# Side-chain substitutions in a minibinder against an Ixodes ML domain protein

The target, a putative ML domain protein from Ixodes ticks: MNASLVFVVLLATVCAAQQEIKLRKCKDFGDHQLLKSLMITPCDSDPCTFERGESYNATFMAESPEDIEDMHVKLGVQSHTDSFKINMATWDSCHFVDVPCTVKAGETFRGNVKVPIHKAFSAGKLTVRIEVGPMMKKFACGEFDIVEL

The starting design, a 74-residue minibinder: GRRMGLDFEVEAGEGATPEAEIRALILVAPFFRQLLLDAVERDPTPETARRARRAARRIMRRVRREIEEVLAEA

Modelled complex:
């Protein structure tokens, strides 16, 4: 192994902290699977502490119960301090969100969402929901809290 | 609130102030901006750019309209 290869390996292993987040089943969502996992980067606690003006990468895993040709991701955010709820999605989600558009039944797949934290948010607790699946019938959901400083 | 299943929906709960609603609406734009920039970076084709431009126009129109409605009620 040459010095260049060792250097590259060391850089790949010296990343910003990653945190596995404990997920809850989604309230009032109906029958669904829990997302298999969620990792947030940079983060070293659960709940994660988010700083205003910074960006965070959320990586989830899910296992599809059926063939899917139109993968969709919906992000919900509830502020307990400011008493509002935001639901964010686009048409053609798989073209805008980093997820595969198609998966086969039984396949485990990964998705990524990069979340910028706007400076206008009040400090406090937020509850985040991630829904995954076809536009009309999401098959997986997970909820978790974050704390914004 | 806004209808589910569209690009975004902001719902004000009990005790929400107009200022809090404005803050929520302000969040929508930078989130979608980042998401659209990342999508073009991942797939830098004319088709992805066209989709991103259409989405950006729709989101900004709706955000502006929603903010104007909150200000009119304040």
């Amino acid at each position: 192994m040459n010095a260049s290869l060792v250097f590259v390996v060391l850089l790949a292993t010296v990343c910003a902290a990653q945190q596995e987040i404990k997920l809850r089943k989604c309230k009032d969502f109906g029958d669904h699977q829990l997302l298999k996992s969620l990792m947030i980067t940079p983060c070293d606690s659960d709940p994660c502490t988010f700083e205003r003006g910074e960006s965070y990468n959320a990586t989830f895993m899910a296992e599809s119960p059926e063939d899917i040709e139109d993968m969709h991701v919906k992000l919900g955010v509830q502020s307990h301090t400011d008493s509002f709820k935001i639901n964010m999605a686009t048409w053609d989600s798989c073209h805008f969100v980093d997820v595969p558009c198609t998966v086969k039944a039984g396949e485990t797949f990964r998705g990524n969402v990069k979340v910028p934290i706007h400076k206008a948010f009040s400090a406090g607790k937020l509850t985040v929901r991630i829904e995954v699946g076809p536009m009309m019938k999401k098959f997986a959901c997970g909820e978790f809290d974050i704390v914004e400083l | 609130g806004r209808r589910m299943g569209l690009d975004f929906e902001v719902e004000a709960g009990e005790g929400a102030t107009p200022e809090a609603e404005i803050r929520a609406l302000i969040l929508v734009a930078p989130f979608f901006r980042q998401l659209l920039l990342d999508a073009v970076e991942r797939d830098p084709t004319p088709e992805t750019a066209r989709r991103a431009r259409r989405a950006a126009r729709r989101i900004m129109r709706r955000v502006r309209r929603e903010i104007e409605e909150v200000l009119a009620e304040a």

The site centred on a target strand running from Ser83 to Trp91. The binder laid its own strand alongside, pairing with it through backbone hydrogen bonds. The binder's first helix covered the neighbouring nonpolar side chains, including the target's Ile86, Met88 and Phe121, and its second helix reached the target's His95 and Phe96. Every residue numbered 75 or higher below belongs to the target, and every lower number to the binder.

All structures and binding effects described here were predicted by computation, and none is an experimental finding. Each trial was compared with the reference, the best design up to that point, which was initially the starting design.

## Trial 1: Phe8→Leu

Phe8, on the binder's strand, rested against the target's Met88. Replacing it with leucine was expected to reduce affinity, and the reference stood. Leu8 only grazed Ile86, Asn87 and Met88. Methionine sits well against an aromatic ring, and the smaller leucine probably left that surface poorly covered.

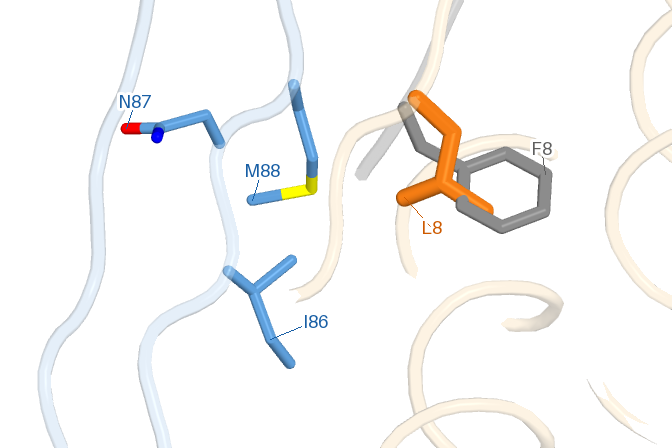
Phe8→Leu near the target's Ile86, Asn87 and Met88, with the old side chain in gray, the new one in orange and target residues in blue. Only one of the repeated predictions is pictured each time, with dashes for its possible hydrogen bonds; the description keeps to bonds found in a majority of the models.

## Trial 2: Arg23→Leu

Arg23, in the first helix, formed a salt bridge with the target's Asp82 and leaned on Ala120. The calculation had no clear preference between it and leucine, so arginine stayed. Leu23 hardly reached either partner. The salt bridge apparently contributed little, as is common when water competes for both charges.

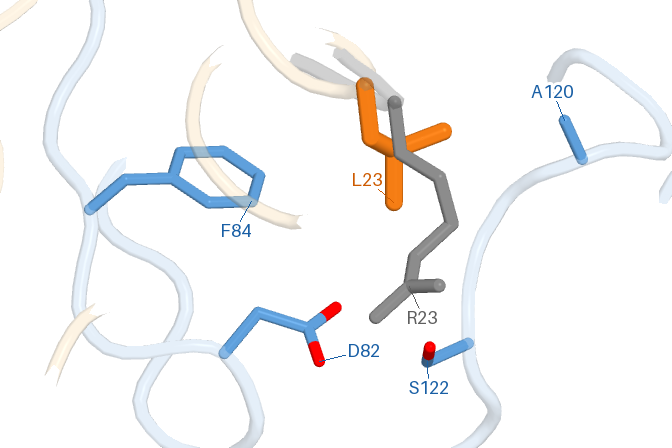
Arg23→Leu with the target's Asp82, Phe84, Ala120 and Ser122.

## Trial 3: Leu27→Ile

One turn along the helix, Leu27 contacted the target's Ile86, His118 and Phe121. The isoleucine variant outperformed it in silico and became the reference. Ile27 kept Ile86 and Phe121 but exchanged His118 for Ala120. Because the two side chains are isomers, the gain presumably came from shape, with a branch nearer the backbone fitting this nonpolar patch better.

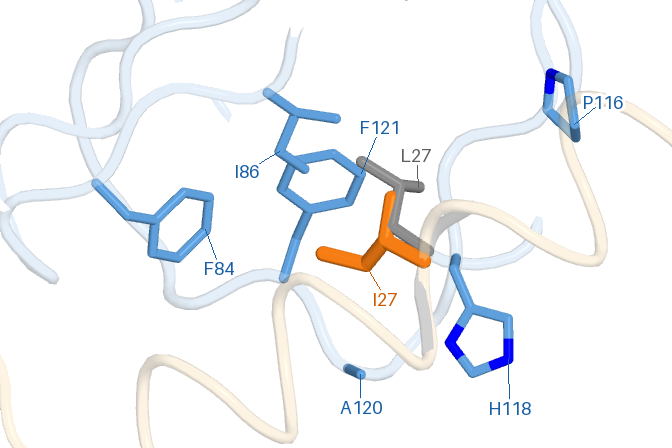
Leu27→Ile among the target's Phe84, Ile86, Pro116, His118, Ala120 and Phe121.

## Trial 4: Arg23→Glu and Leu36→Glu

Glutamate replaced both Arg23, the partner of the target's Asp82, and Leu36, which lay against Phe96. The pair was strongly disfavored by the calculation and was discarded. Glu23 touched Ala120 but had no salt bridge, Glu36 made no lasting contact, and Leu35 lost Phe96 and Val97. Since losing the bridge was tolerated in trial 2, likelier causes were repulsion from Asp82, a charge beside the ring of Phe96, or both.

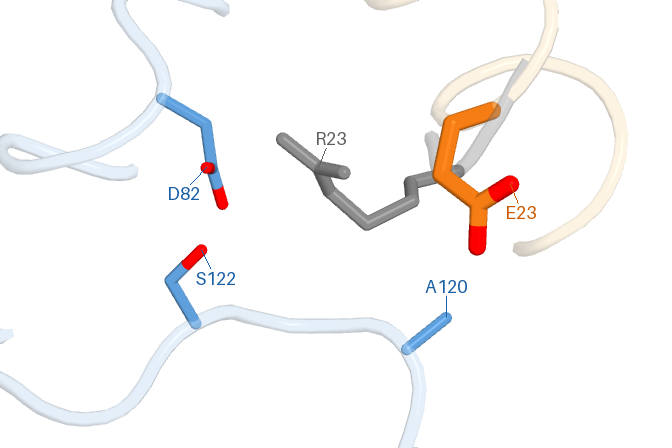
Arg23→Glu with the target's Asp82, Ala120 and Ser122.

## Trial 5: Ala20→Gln

Ala20, early in the first helix, sat against the target's Asp82. Glutamine here was expected to hurt binding and was not kept. It only brushed Asp82 and Phe84, while Ala16 lost Ser83 and Ala24 lost Ile86. The longer side chain may have nudged this end of the helix out of position.

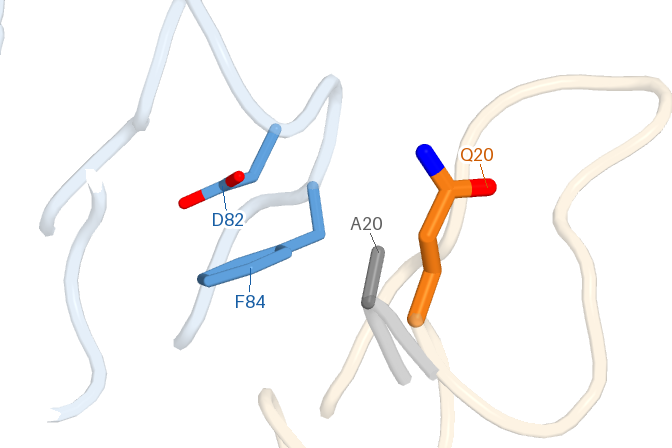
Ala20→Gln beside the target's Asp82 and Phe84.

## Trial 6: Leu35→Phe

Leu35, further along the same helix, touched the target's Phe96 and Val97. With phenylalanine in its place, the design underperformed in silico and was set aside. The ring contacted Met88 and Val113 instead, and the binder's Phe31 moved from Val113 toward Val77, Pro116 and Phe121. The extra bulk seemed to displace a well-seated neighbour while giving up the leucine's own contacts.

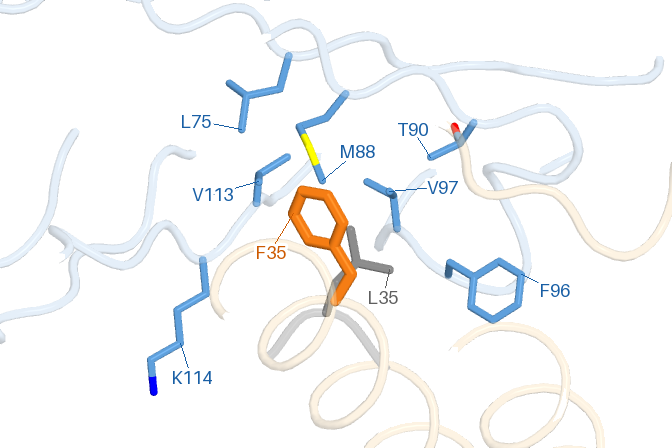
Leu35→Phe amid the target's Leu75, Met88, Thr90, Phe96, Val97, Val113 and Lys114.

## Trial 7: Phe8→Asn

The strand residue that covered the target's Met88 was changed again, this time to asparagine. This substitution was expected to reduce affinity sharply and was rejected. The model could not place the variant reliably, so no new contacts could be assigned. Together with trial 1, the result suggested that position 8 needed both size and nonpolar character.

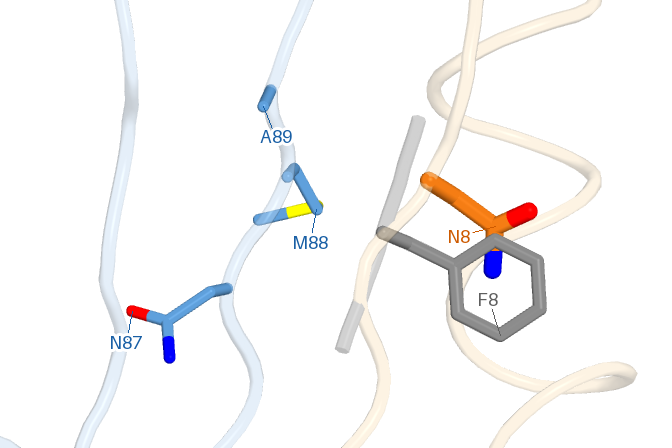
Phe8→Asn near the target's Asn87, Met88 and Ala89.

## Trial 8: Gln34→Thr

Gln34, in the first helix, lay against the target's Lys114 and Pro116. Threonine left predicted affinity essentially unchanged, and the reference was retained. Thr34 reached the same partners, although Leu35 lost Val97. The length of glutamine appeared to be dispensable here.

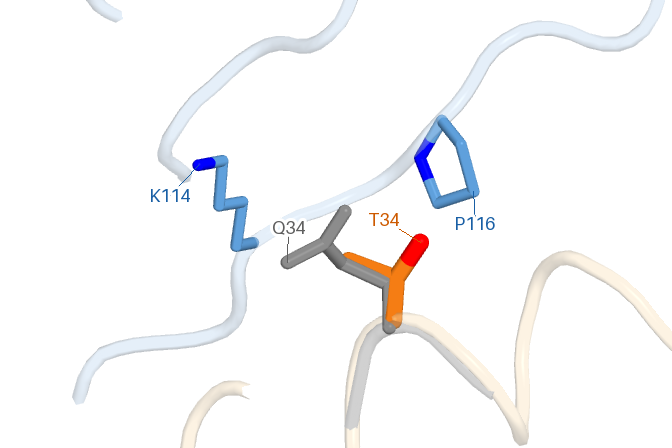
Gln34→Thr beside the target's Lys114 and Pro116.

## Trial 9: Glu11→Asp and Phe32→Tyr

Glu11, on the strand, paired through its backbone with the target's Lys85, while Phe32, in the first helix, contacted Met88. The calculation disfavored the two substitutions together, and neither was kept. Asp11 preserved the pairing, and Tyr32 held Met88 while adding a hydrogen bond to the backbone of Ala89. These contacts did not explain the decline, though aspartate's poor fit to strands or the cost of stripping water from a hydroxyl might.

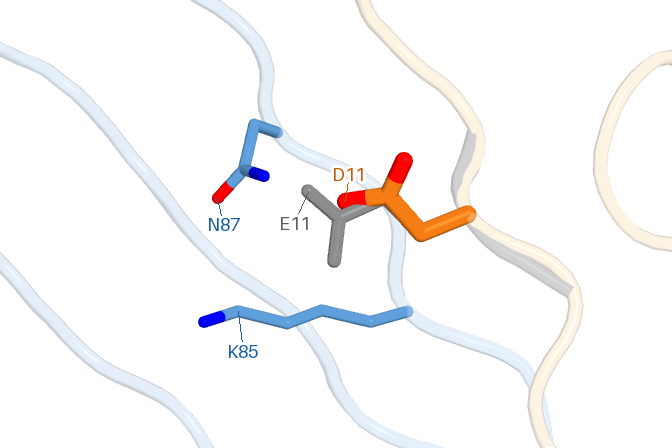
Glu11→Asp with the target's Lys85 and Asn87.

## Trial 10: Ile27→Val and Ala52→Val

Ile27 touched the target's Ile86, Ala120 and Phe121, whereas Ala52, in the second helix, had no persistent contact. The double valine variant drew level in silico and did not replace the reference. Val27 contacted Ile86, His118 and Phe121, and Val52 stayed off the target. Valine branches near the backbone as isoleucine does, which may explain the tolerance, although it was not tested alone.

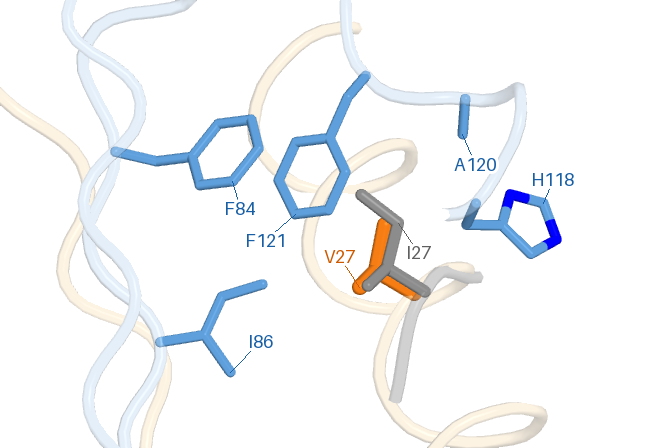
Ile27→Val among the target's Phe84, Ile86, His118, Ala120 and Phe121.

## Trial 11: Phe32→Val and Leu35→Ile

In the first helix, Phe32 covered the target's Met88, and Leu35 met Phe96 and Val97. Changing both was expected to hurt binding, so the reference stood. Val32 scarcely reached Met88, Ile35 kept only Phe96, and Phe31 lost Val113. Looser packing was the likely cause, but the two substitutions could not be separated.

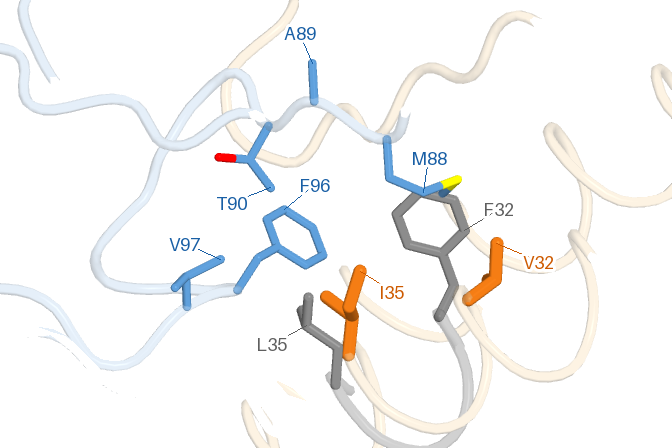
Leu35→Ile and Phe32→Val with the target's Met88, Ala89, Thr90, Phe96 and Val97.

## Trial 12: Ile27→Asn and Asp38→Gln

Ile27 occupied the patch formed by the target's Ile86, Ala120 and Phe121, and Asp38, later in the helix, only skimmed Lys114. This variant underperformed in silico and was dropped. Gln38 settled against Lys114, but Asn27 retained only Ala120, and Leu35 lost Phe96 and Val97. A polar amide probably suited the nonpolar patch badly, though removing a negative charge near Lys114 may also have mattered.

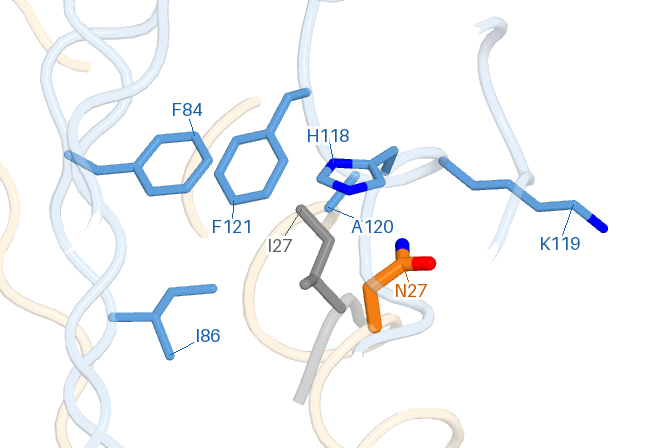
Ile27→Asn near the target's Phe84, Ile86, His118, Lys119, Ala120 and Phe121.

## Trial 13: Gly5→Glu and Gln34→Ser

Gly5, in the loop before the strand, made a backbone hydrogen bond with the target's Trp91, and Gln34 touched Lys114 and Pro116. Together the substitutions were expected to enhance affinity, and both entered the reference. Glu5 kept the hydrogen bond and added contact with Phe96, while Ser34 touched only Pro116. A side chain at position 5 plausibly covered more target surface and stiffened the loop, but neither substitution was isolated.

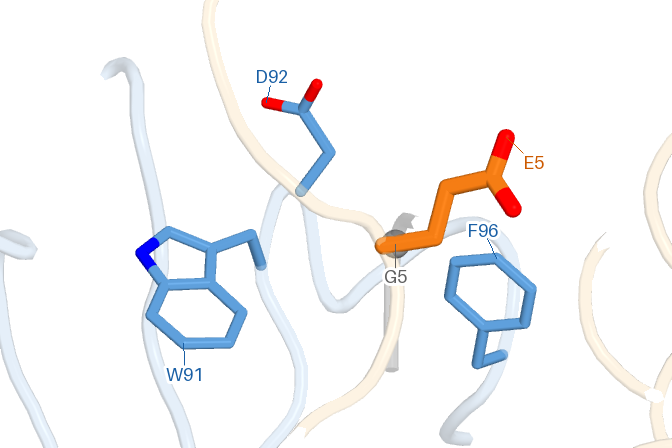
Gly5→Glu with the target's Trp91, Asp92 and Phe96.

## Trial 14: Ser34→Phe and Asp38→Leu

Ser34 rested on the target's Pro116, and Asp38, a helical turn away, made glancing contact with Lys114. The calculation heavily disfavored making both nonpolar, and the variant was discarded. Phe34 met Lys114 and Pro116, while Leu38 only grazed Phe96 and Lys114. Elsewhere, Glu5 lost Phe96 and Arg42 lost its hydrogen bond to that residue's backbone. The added bulk may have shifted the binder, and it also placed greasy groups beside a charged lysine.

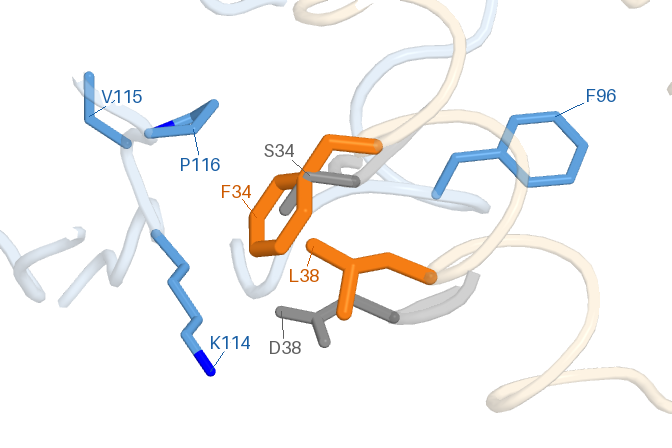
Ser34→Phe and Asp38→Leu with the target's Phe96, Lys114, Val115 and Pro116.

## Trial 15: Met4→Leu and Glu41→Arg

Met4, in the opening loop, lightly brushed the target's Trp91, and Glu41, in the first helix, had no regular partner on the target. The pair was expected to reduce affinity and was not adopted. Both new residues remained as detached as the old ones, and Arg51 even gained a salt bridge with Asp92. The contacts offered no explanation for this result.

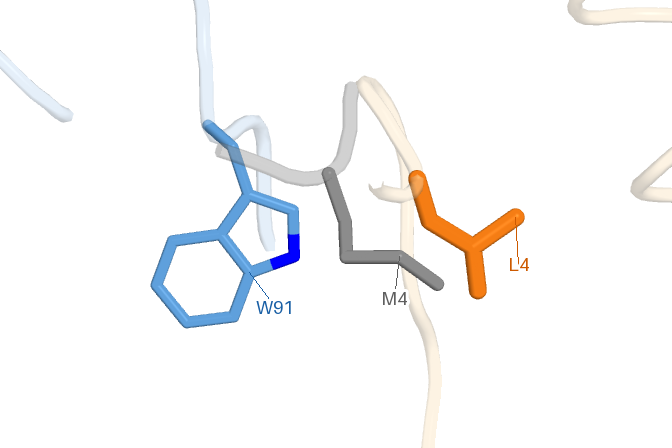
Met4→Leu beside the target's Trp91.

## Trial 16: Glu5→Arg and Arg51→Leu

Glu5 bonded to the target's Trp91 backbone and touched Phe96. Arg51, from the second helix, hydrogen-bonded to His95 and lay against His95 and Phe96. The variant underperformed by a wide margin in silico, leaving the reference in place. Arg5 kept the backbone bond but leaned on Trp91 instead of Phe96, and Leu51 lost hold of the target. Leucine lacks arginine's reach and hydrogen-bonding groups, a plausible cause, although Arg5 may have shared responsibility.

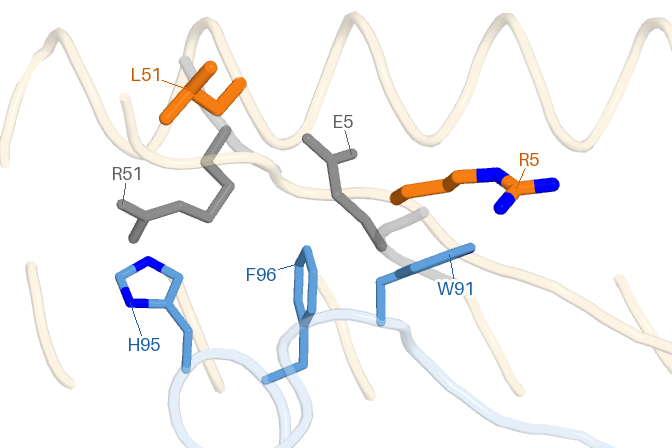
Glu5→Arg and Arg51→Leu with the target's Trp91, His95 and Phe96.

## Trial 17: Glu5→Gln and Pro30→Ala

Glu5 engaged the target's Trp91 and Phe96, while Pro30, in the middle of the first helix, touched His118. The calculation favored this pair, which became the new reference. Both positions kept their partners, and Ala20, Ile26 and Val28 gained contact with Asp82, His118 and Ile86, respectively, though Val10 lost Ile86. Proline interrupts a helix's hydrogen bonds, so alanine may have let the helix seat better. Removing a charge near the target's Asp92 was another possible benefit.

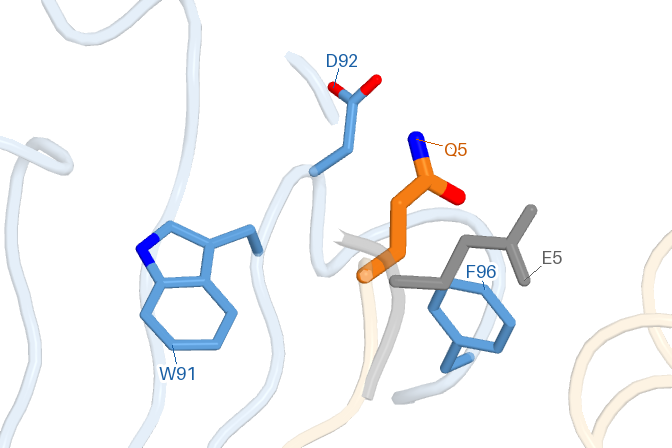
Glu5→Gln with the target's Trp91, Asp92 and Phe96.

## Trial 18: Gln5→Glu and Glu14→Pro

Gln5, which contacted the target's Trp91 and Phe96, reverted to glutamate, and proline replaced Glu14, a loop residue that just reached Ser83. The changes were expected neither to help nor to hurt, and the reference was kept. Contacts at both positions stayed the same. This hinted that Ala30 mattered more than Gln5 in trial 17, unless Pro14 was masking a loss.

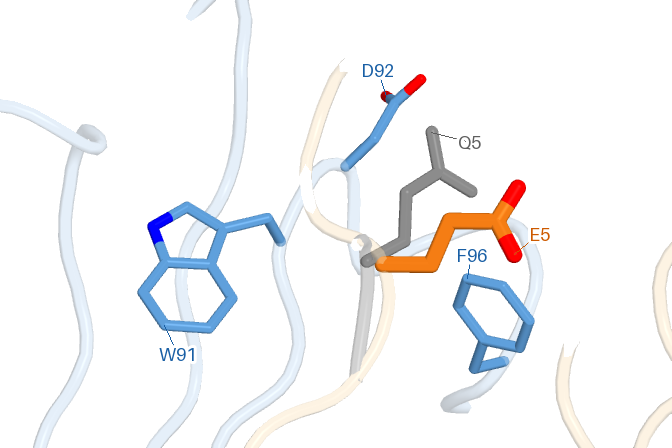
Gln5→Glu with the target's Trp91, Asp92 and Phe96.

## Trial 19: Gln5→Phe and Phe32→Leu

Gln5 lay by the target's Trp91 and Phe96, and Phe32 sat on Met88. The double substitution was expected to reduce affinity and was not carried forward. Phe5 reproduced the glutamine's contacts, but Leu32 scarcely touched Met88, and Val28 lost that residue too. The decline resembled trial 11 and suggested that Met88 was again left poorly covered, although Phe5 could have contributed.

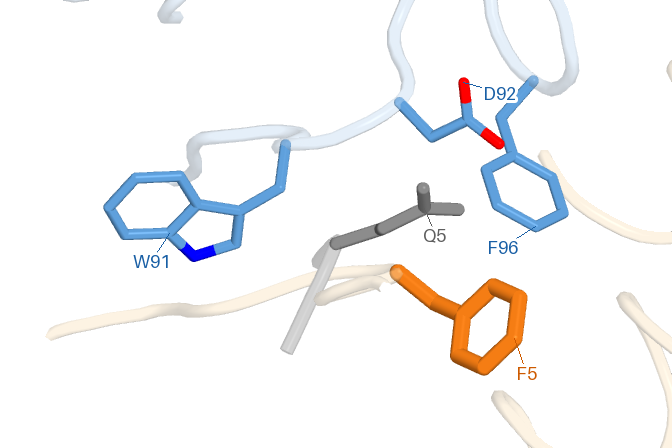
Gln5→Phe with the target's Trp91, Asp92 and Phe96.

## The final design and what the target prefers

The best design overall came from trial 17: GRRMQLDFEVEAGEGATPEAEIRALIIVAAFFRSLLLDAVERDPTPETARRARRAARRIMRRVRREIEEVLAEA

It differed from the start by Gly5→Gln, Leu27→Ile, Pro30→Ala and Gln34→Ser. It far outperformed the starting design in silico, and its interface was predicted with confidence.

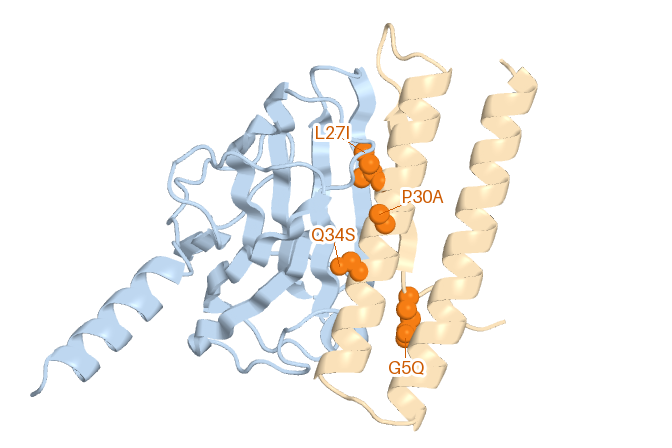
The whole final complex, with the target in pale blue, the binder in pale orange and the side chains that differ from the start as orange spheres.

The predictions favored a binder that paired its backbone with the target's Ser83 to Trp91 strand and covered the adjacent nonpolar surface closely. At Met88, they preferred phenylalanine at binder position 8 and probably at 32, though the latter was never changed alone. Phe31, never substituted, lay alongside against Leu75, Met88 and Val113. The Ile86 and Phe121 patch suited isoleucine at 27, with valine apparently tolerated.

Around the target's His95 and Phe96, the favored design kept leucines at 35 and 36 and arginines at 42 and 51, with glutamine or glutamate at 5. Alanine served at 20 and 30, and a small polar residue sufficed at 34. The salt bridge from Arg23 to Asp82 appeared optional.

The calculations argued against smaller or polar residues at 8 and added bulk at 20 or 35. On the evidence of paired substitutions, they also discouraged a polar residue at 27, acids at 23 and 36, large nonpolar residues at 34 and 38, and the removal of Arg51.